Researcher: The target is a DUF4440 domain-containing protein from Fulvivirga, possibly a single domain of it: MLSAVMPEVKSQSNMEKQNVENVVRRFIHGADARDIRQVDAVLNVNFRAVINRLFGGEDLSIMTKDLYLDLLKNGKIGGDQRQIEFLMTDIVGNYAVVKAKFKGKELLFTNYILLIRTIDNEWLMVTDLPHVEKP

The starting nanobody, numbered sequentially along its chain, is: QVQLQESGGGLVQPGGSLRLSCAASGRIDDTDPMSWFRQAPGKEREFVAVALSFLRYTFYADSVQGRFTVSRDDAKNTVYLQMNSLKPEDTAVYYCAISLNMLGFESADYWGQGTQVTVSS

This is the structural model for those sequences.
Amino acid sequence: MLSAVMPEVKSQSNMEKQNVENVVRRFIHGADARDIRQVDAVLNVNFRAVINRLFGGEDLSIMTKDLYLDLLKNGKIGGDQRQIEFLMTDIVGNYAVVKAKFKGKELLFTNYILLIRTIDNEWLMVTDLPHVEKP
Amino acid sequence: QVQLQESGGGLVQPGGSLRLSCAASGRIDDTDPMSWFRQAPGKEREFVAVALSFLRYTFYADSVQGRFTVSRDDAKNTVYLQMNSLKPEDTAVYYCAISLNMLGFESADYWGQGTQVTVSS
């Protein structure tokens, strides 16, 4: 009648973790290369970069997806060569949270990234919270 | 395409203050970081401070943190450097600079001609 089979958590969890982390890799490498189509492909339409008090500043800045892509296209952001270290990837249902470090040429980024799984089983980024330091 | 004109350099005693200005002309807006660098005789040019209006941030070299304040008047395309508690080691030619990358402020795409600051008794 009903099959109460627990999903195969170990191998499915590892594959979903790799899928989520690959989306983040594509985001970082796409932004570094200013590959607009690659970055567009990994961002949900309602994506926000939420930049709070950068370098100890006073204010919150929020970038929509369209603004983020425009800044990449115009060379205002991107163009780095960031090495990626994943610190945490946590998946609950159709949500994922990633904490990662991105080491660029002059700056160290420590980001919280939120992702959602679509109905088509694709992971997309919806929020990026960057903490930026000059090491 | 972008021209930078510094002013406000001069001779000042240790512990004194000085305010540098830099007016930019050409295609520049609030997404372009405006920065100050300095070069002492026999040394490499070094970063001093940067301001970016779009992301509302400033950043300072460790050697000037707490003593120097950078600010912008975007209506005039002008950046300022308020230098307080000046020390002899602050003696240098100070350059205004603009970077086209919002986070690439330790290098720059446009440079001014520089203004001399001398701190001595």

Modeller: Structures and outcomes alike come from computer prediction, with nothing measured in a lab.

Researcher: What do L52N and Y57F in CDR2 do, together with L100R in CDR3?

Modeller: Predicted affinity increases, and this becomes the working design. Position 57 loses its hydroxyl but still lies against the target's hydrophobic L54 and F55, which may suit phenylalanine. Position 52 makes no lasting contact, and 100 only grazes the target. The binder's D29 gains a salt bridge to target K76, while N101 loses a hydrogen bond. No single replacement can take the credit.

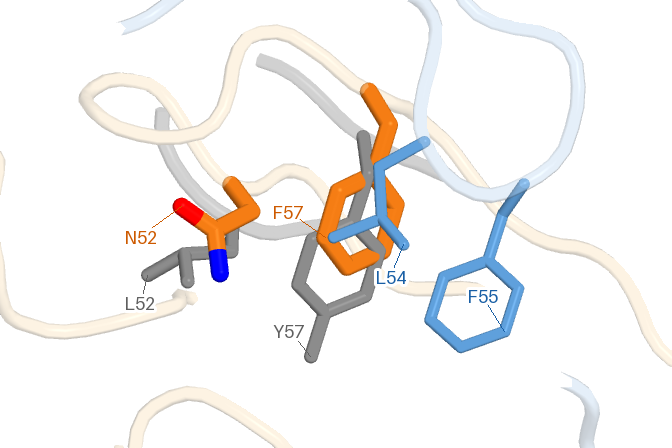
Y57F and L52N near target L54 and F55, with old side chains gray, new ones orange and target residues blue. The close-ups each come from a single predicted structure, whose polar contacts are dashed; a bond that most other predictions lack is treated as absent in the text.

Researcher: And T31S with D32N, in CDR1?

Modeller: That variant ranks worse. Serine keeps the hydrogen bond to target K76 but, lacking threonine's methyl, no longer rests on target L71. Neutral asparagine gives up the salt bridge to K76. Either loss could matter.

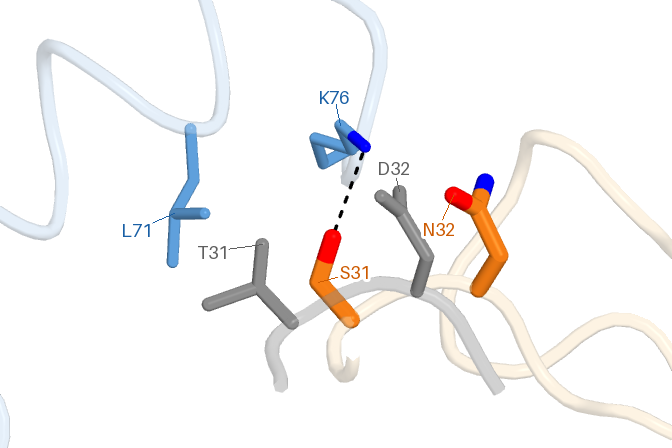
T31S and D32N with target L71 and K76.

Researcher: What about L103R in CDR3?

Modeller: It is predicted to bind worse. Arginine trades leucine's packing against target L107 for a salt bridge with target D80, and the binder's D29 loses its own bridge. The new charge pair apparently does not repay these losses.

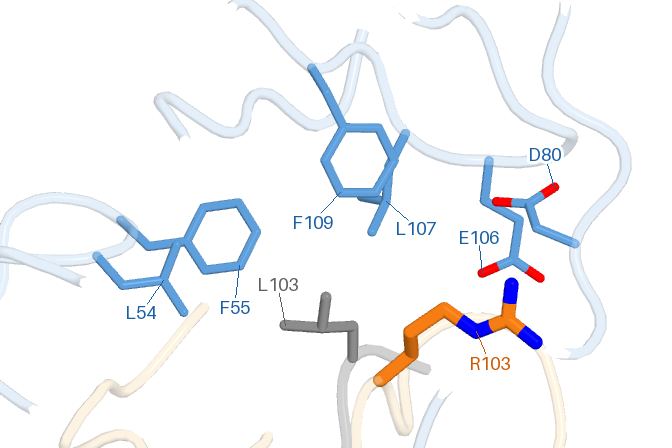
L103R with target L54, F55, D80, E106, L107 and F109.

Researcher: How do T31Y and F57I fare?

Modeller: Predicted affinity decreases. Tyrosine reaches target L67 as well as L71 but drops the hydrogen bond to K76. Isoleucine keeps target L54 and loses F55, perhaps because spanning both takes an aromatic ring.

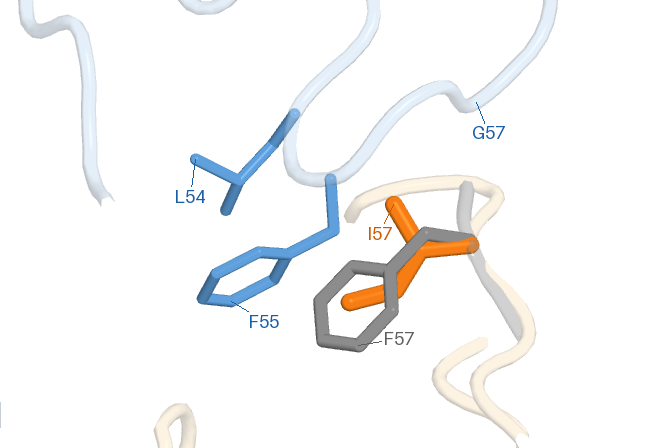
F57I with target L54, F55 and G57.

Researcher: Suppose we combine L55V and T58Y in CDR2 with L103A.

Modeller: The variant ranks far worse, and no reliable bound arrangement emerges. In the working design, L55 sits against target I51 and L54, L103 meets target L107, and T58 only brushes the surface. Shortening both leucines plausibly removes hydrophobic support, though the bulkier Y58 could also contribute.

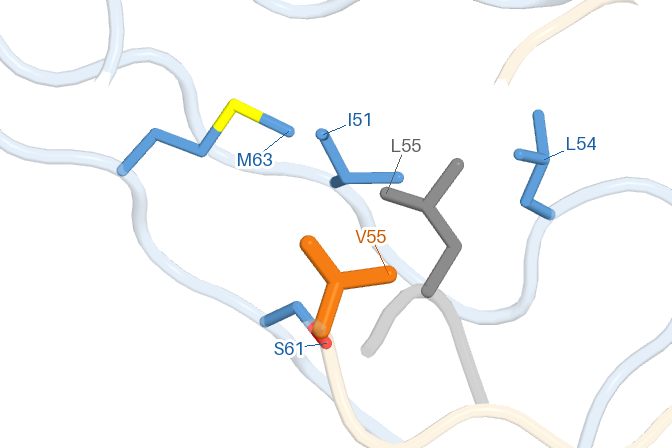
L55V with target I51, L54, S61 and M63.

Researcher: What does D32W do alone?

Modeller: It is predicted to bind worse. Tryptophan hardly reaches target K76, so the salt bridge goes with little in return. The binder's T31 and F54 also lose contacts.

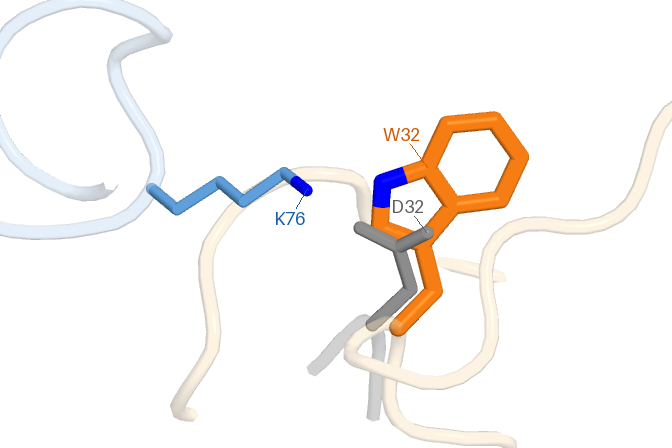
D32W beside target K76.

Researcher: And D32E?

Modeller: This ranks worse too. Glutamate keeps the salt bridge and adds packing against target K76, so the contacts do not explain the decline. Negative charge alone is evidently not enough here.

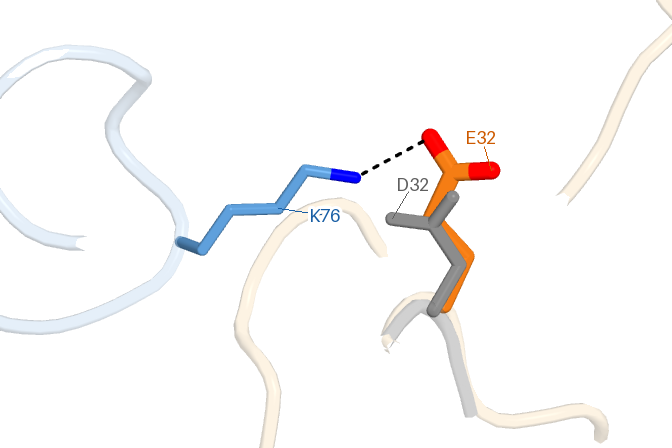
D32E beside target K76.

Researcher: What happens with T31E, F54H and R56K?

Modeller: Predicted affinity decreases sharply. E31 loses threonine's hold on target L71 and K76. In CDR2, the more polar H54 keeps target L67 but loses M63 and a backbone hydrogen bond to S61. K56 stays against target D59 without arginine's hydrogen bond to the L60 backbone. The damage may well be shared.

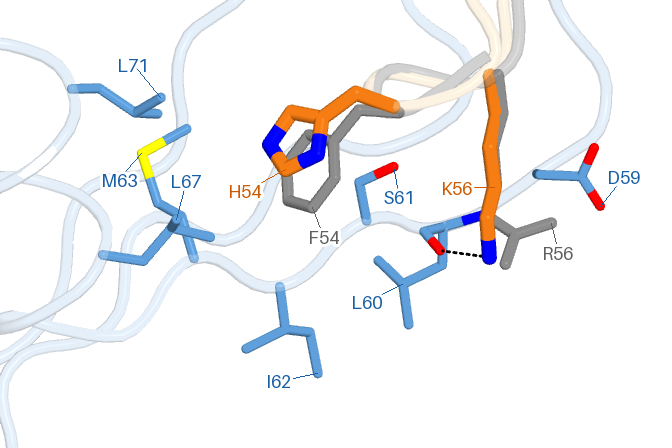
F54H and R56K with target D59, L60, S61, I62, M63, L67 and L71.

Researcher: How does D32Q compare?

Modeller: It ranks worse than the working design. Uncharged glutamine forms no salt bridge and only skims target K76. Taken with glutamate, this suggests that both aspartate's charge and its short reach matter.

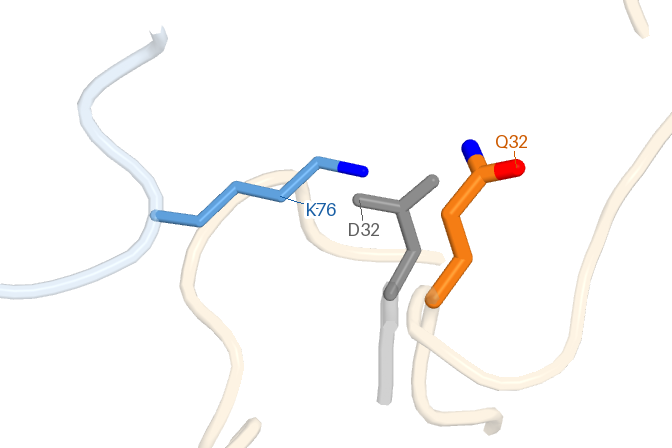
D32Q beside target K76.

Researcher: What about F54Y and F57Y, with F105E in CDR3?

Modeller: The combination is predicted to bind worse. Y54 keeps target L67 but loses M63 and the hydrogen bond to S61, while Y57 packs as before. E105 abandons the ring's contacts with target F55 and K134. A carboxylate is probably a poor substitute on that largely nonpolar surface, though its effect is not isolated.

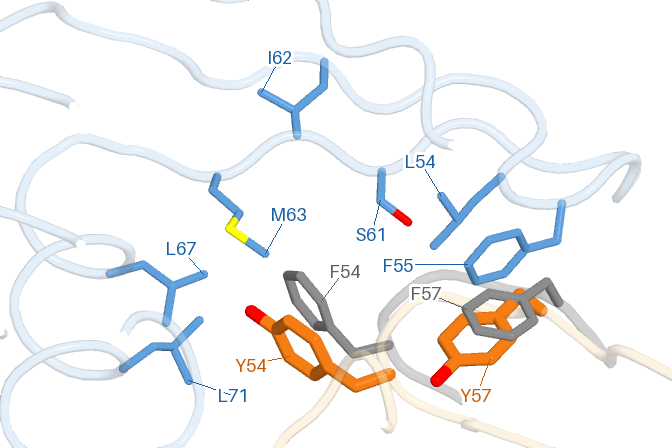
F54Y and F57Y with target L54, F55, S61, I62, M63, L67 and L71.

Researcher: And D30I in CDR1 with A108P in CDR3?

Modeller: Predicted affinity increases, and both join the working design. Neither position holds a steady contact before or after, so the effect may come through loop shape, which proline restricts. Elsewhere, the binder's N101 regains its hydrogen bond to the target's G78 backbone, and L55 picks up target M63 as F54 releases it.

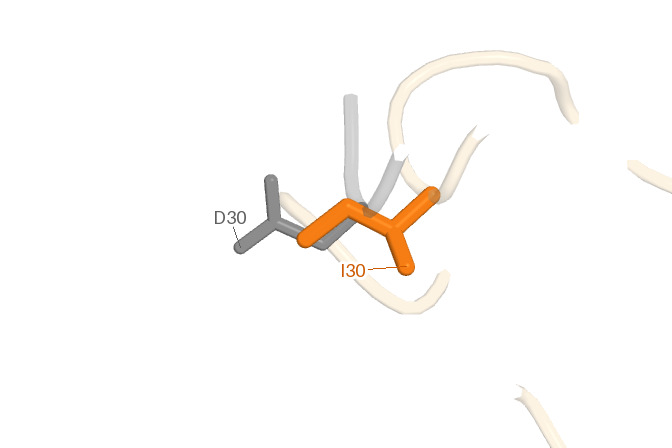
D30I, with no target residue close enough to be drawn.

Researcher: What do R56Y and N101Y give?

Modeller: A variant that ranks worse. Y56 lies along target D59, L60 and S61 and adds a backbone hydrogen bond to E58, but loses the salt bridge with D59. Y101 keeps the bond to target G78 and adds packing on K76 and I77, while the binder's T31 loses K76. The extra packing seems not to offset the lost polar contacts.

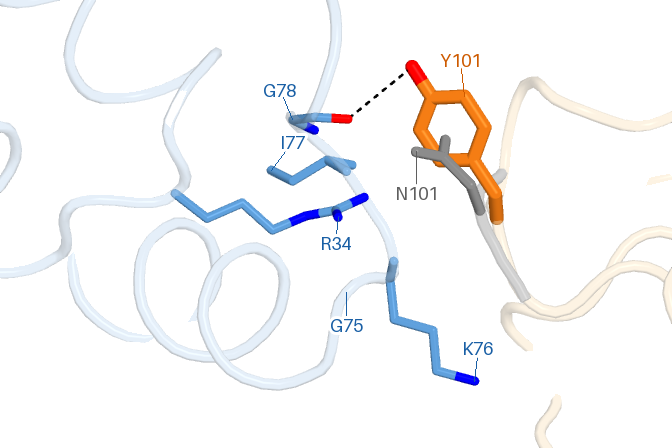
N101Y with target R34, G75, K76, I77 and G78.

Researcher: What about D29F in CDR1?

Modeller: Predicted affinity is essentially unchanged, and the working design keeps aspartate. Phenylalanine loses the salt bridge to target K76, and T31's hydrogen bond goes too. This bridge appears more dispensable than the one from D32.

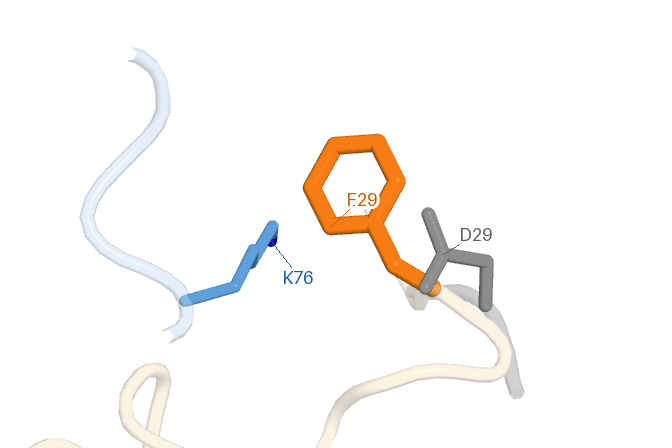
D29F beside target K76.

Researcher: How about R100L, L103Y and F105T, all in CDR3?

Modeller: They are predicted to bind far worse. L100 removes a positive charge near target K76, which might be expected to help. But Y103 swaps target F109 for L54 while keeping L107, and the small T105 leaves target F55 for E106 and L107. Disrupted hydrophobic packing is a plausible cause, though the replacements cannot be separated.

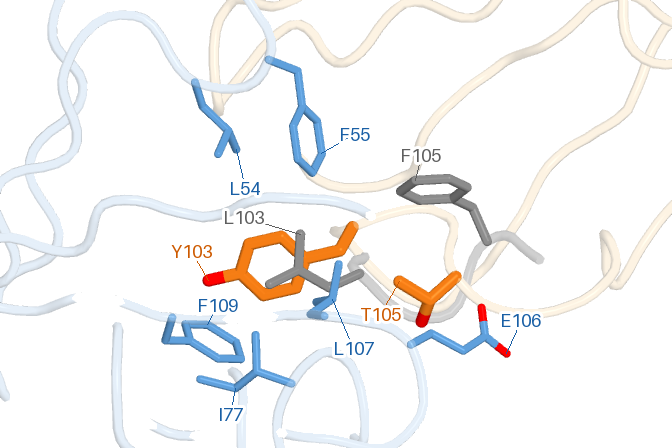
L103Y and F105T with target L54, F55, I77, E106, L107 and F109.

Researcher: And P33S, in CDR1?

Modeller: It ranks better and enters the working design. Neither residue has a stable contact with the target, so contacts offer no explanation. Removing proline's ring might let the backbone beside D32 settle more favorably.

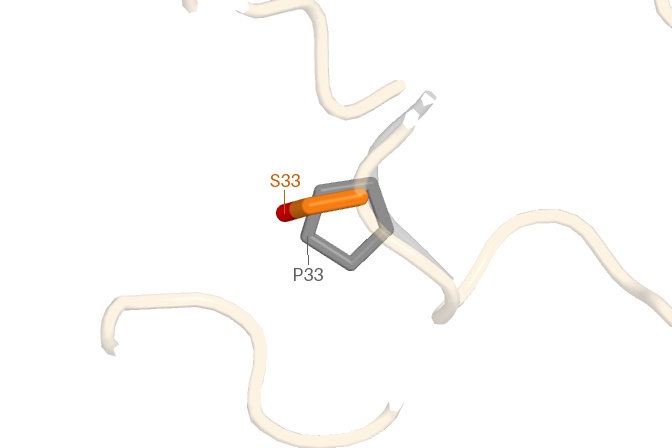
P33S, with no target residue near enough to be drawn.

Researcher: What do L55F, R56K and F57Y do together?

Modeller: Predicted affinity decreases steeply. The binder's new F55 touches target I51, S61 and M63 in addition to L54. K56 retains the salt bridge to target D59, and Y57 keeps the same partners. The binder's L103 loses target F109, so the larger ring may shift the fit, but the contacts do not account for so large a drop.

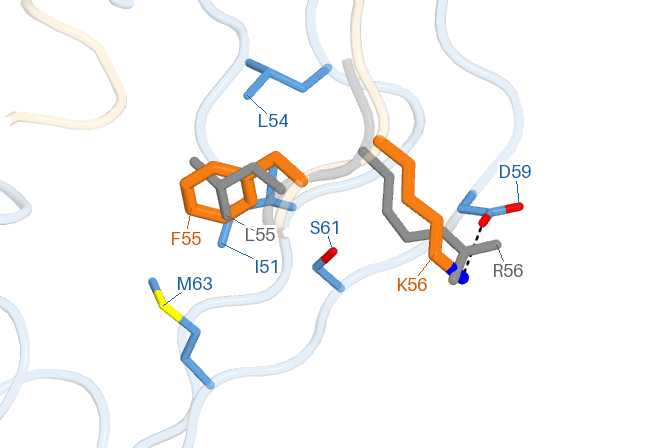
L55F and R56K with target I51, L54, D59, S61 and M63.

Researcher: Which design is best overall?

Modeller: The one carrying D30I, P33S, L52N, Y57F, L100R and A108P. It ranks far better than the start, with a confidently predicted interface. Its sequence is: QVQLQESGGGLVQPGGSLRLSCAASGRIDITDSMSWFRQAPGKEREFVAVANSFLRFTFYADSVQGRFTVSRDDAKNTVYLQMNSLKPEDTAVYYCAISRNMLGFESPDYWGQGTQVTVSS

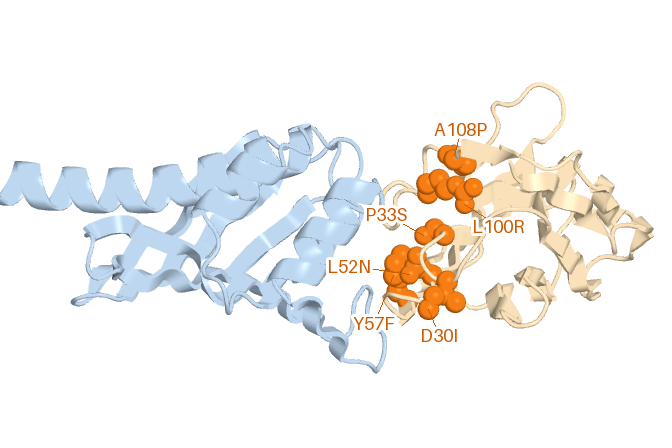
The final complex, with the target pale blue, the binder pale orange and side chains that differ from the start as orange spheres.

Researcher: So what does this target want from a binder?

Modeller: The predictions favor a hydrophobic core with polar contacts around it. In CDR2, that means the binder's F54 against target L67 and L71, L55 against target L54, F57 across target L54 and F55, and F59 against target F55 and K134. In CDR3, M102 covers target L71 and K76, L103 meets target L107 and F109, and F105 meets target F55.

Among polar contacts, they favor a short acid at binder position 32 and threonine at 31 facing target K76, and arginine at 56 facing target D59. The binder's N101 bonds to the target's G78 backbone and its E106 pairs with target K134, though neither is tested alone.

They disfavor replacing D32, even with glutamate, and putting arginine at 103. Combinations that resize the core side chains or make them more polar also rank worse, even when they add contacts. The predicted gains come from keeping that core, with only a hydroxyl removed at 57, and changing loop positions that make little or no contact.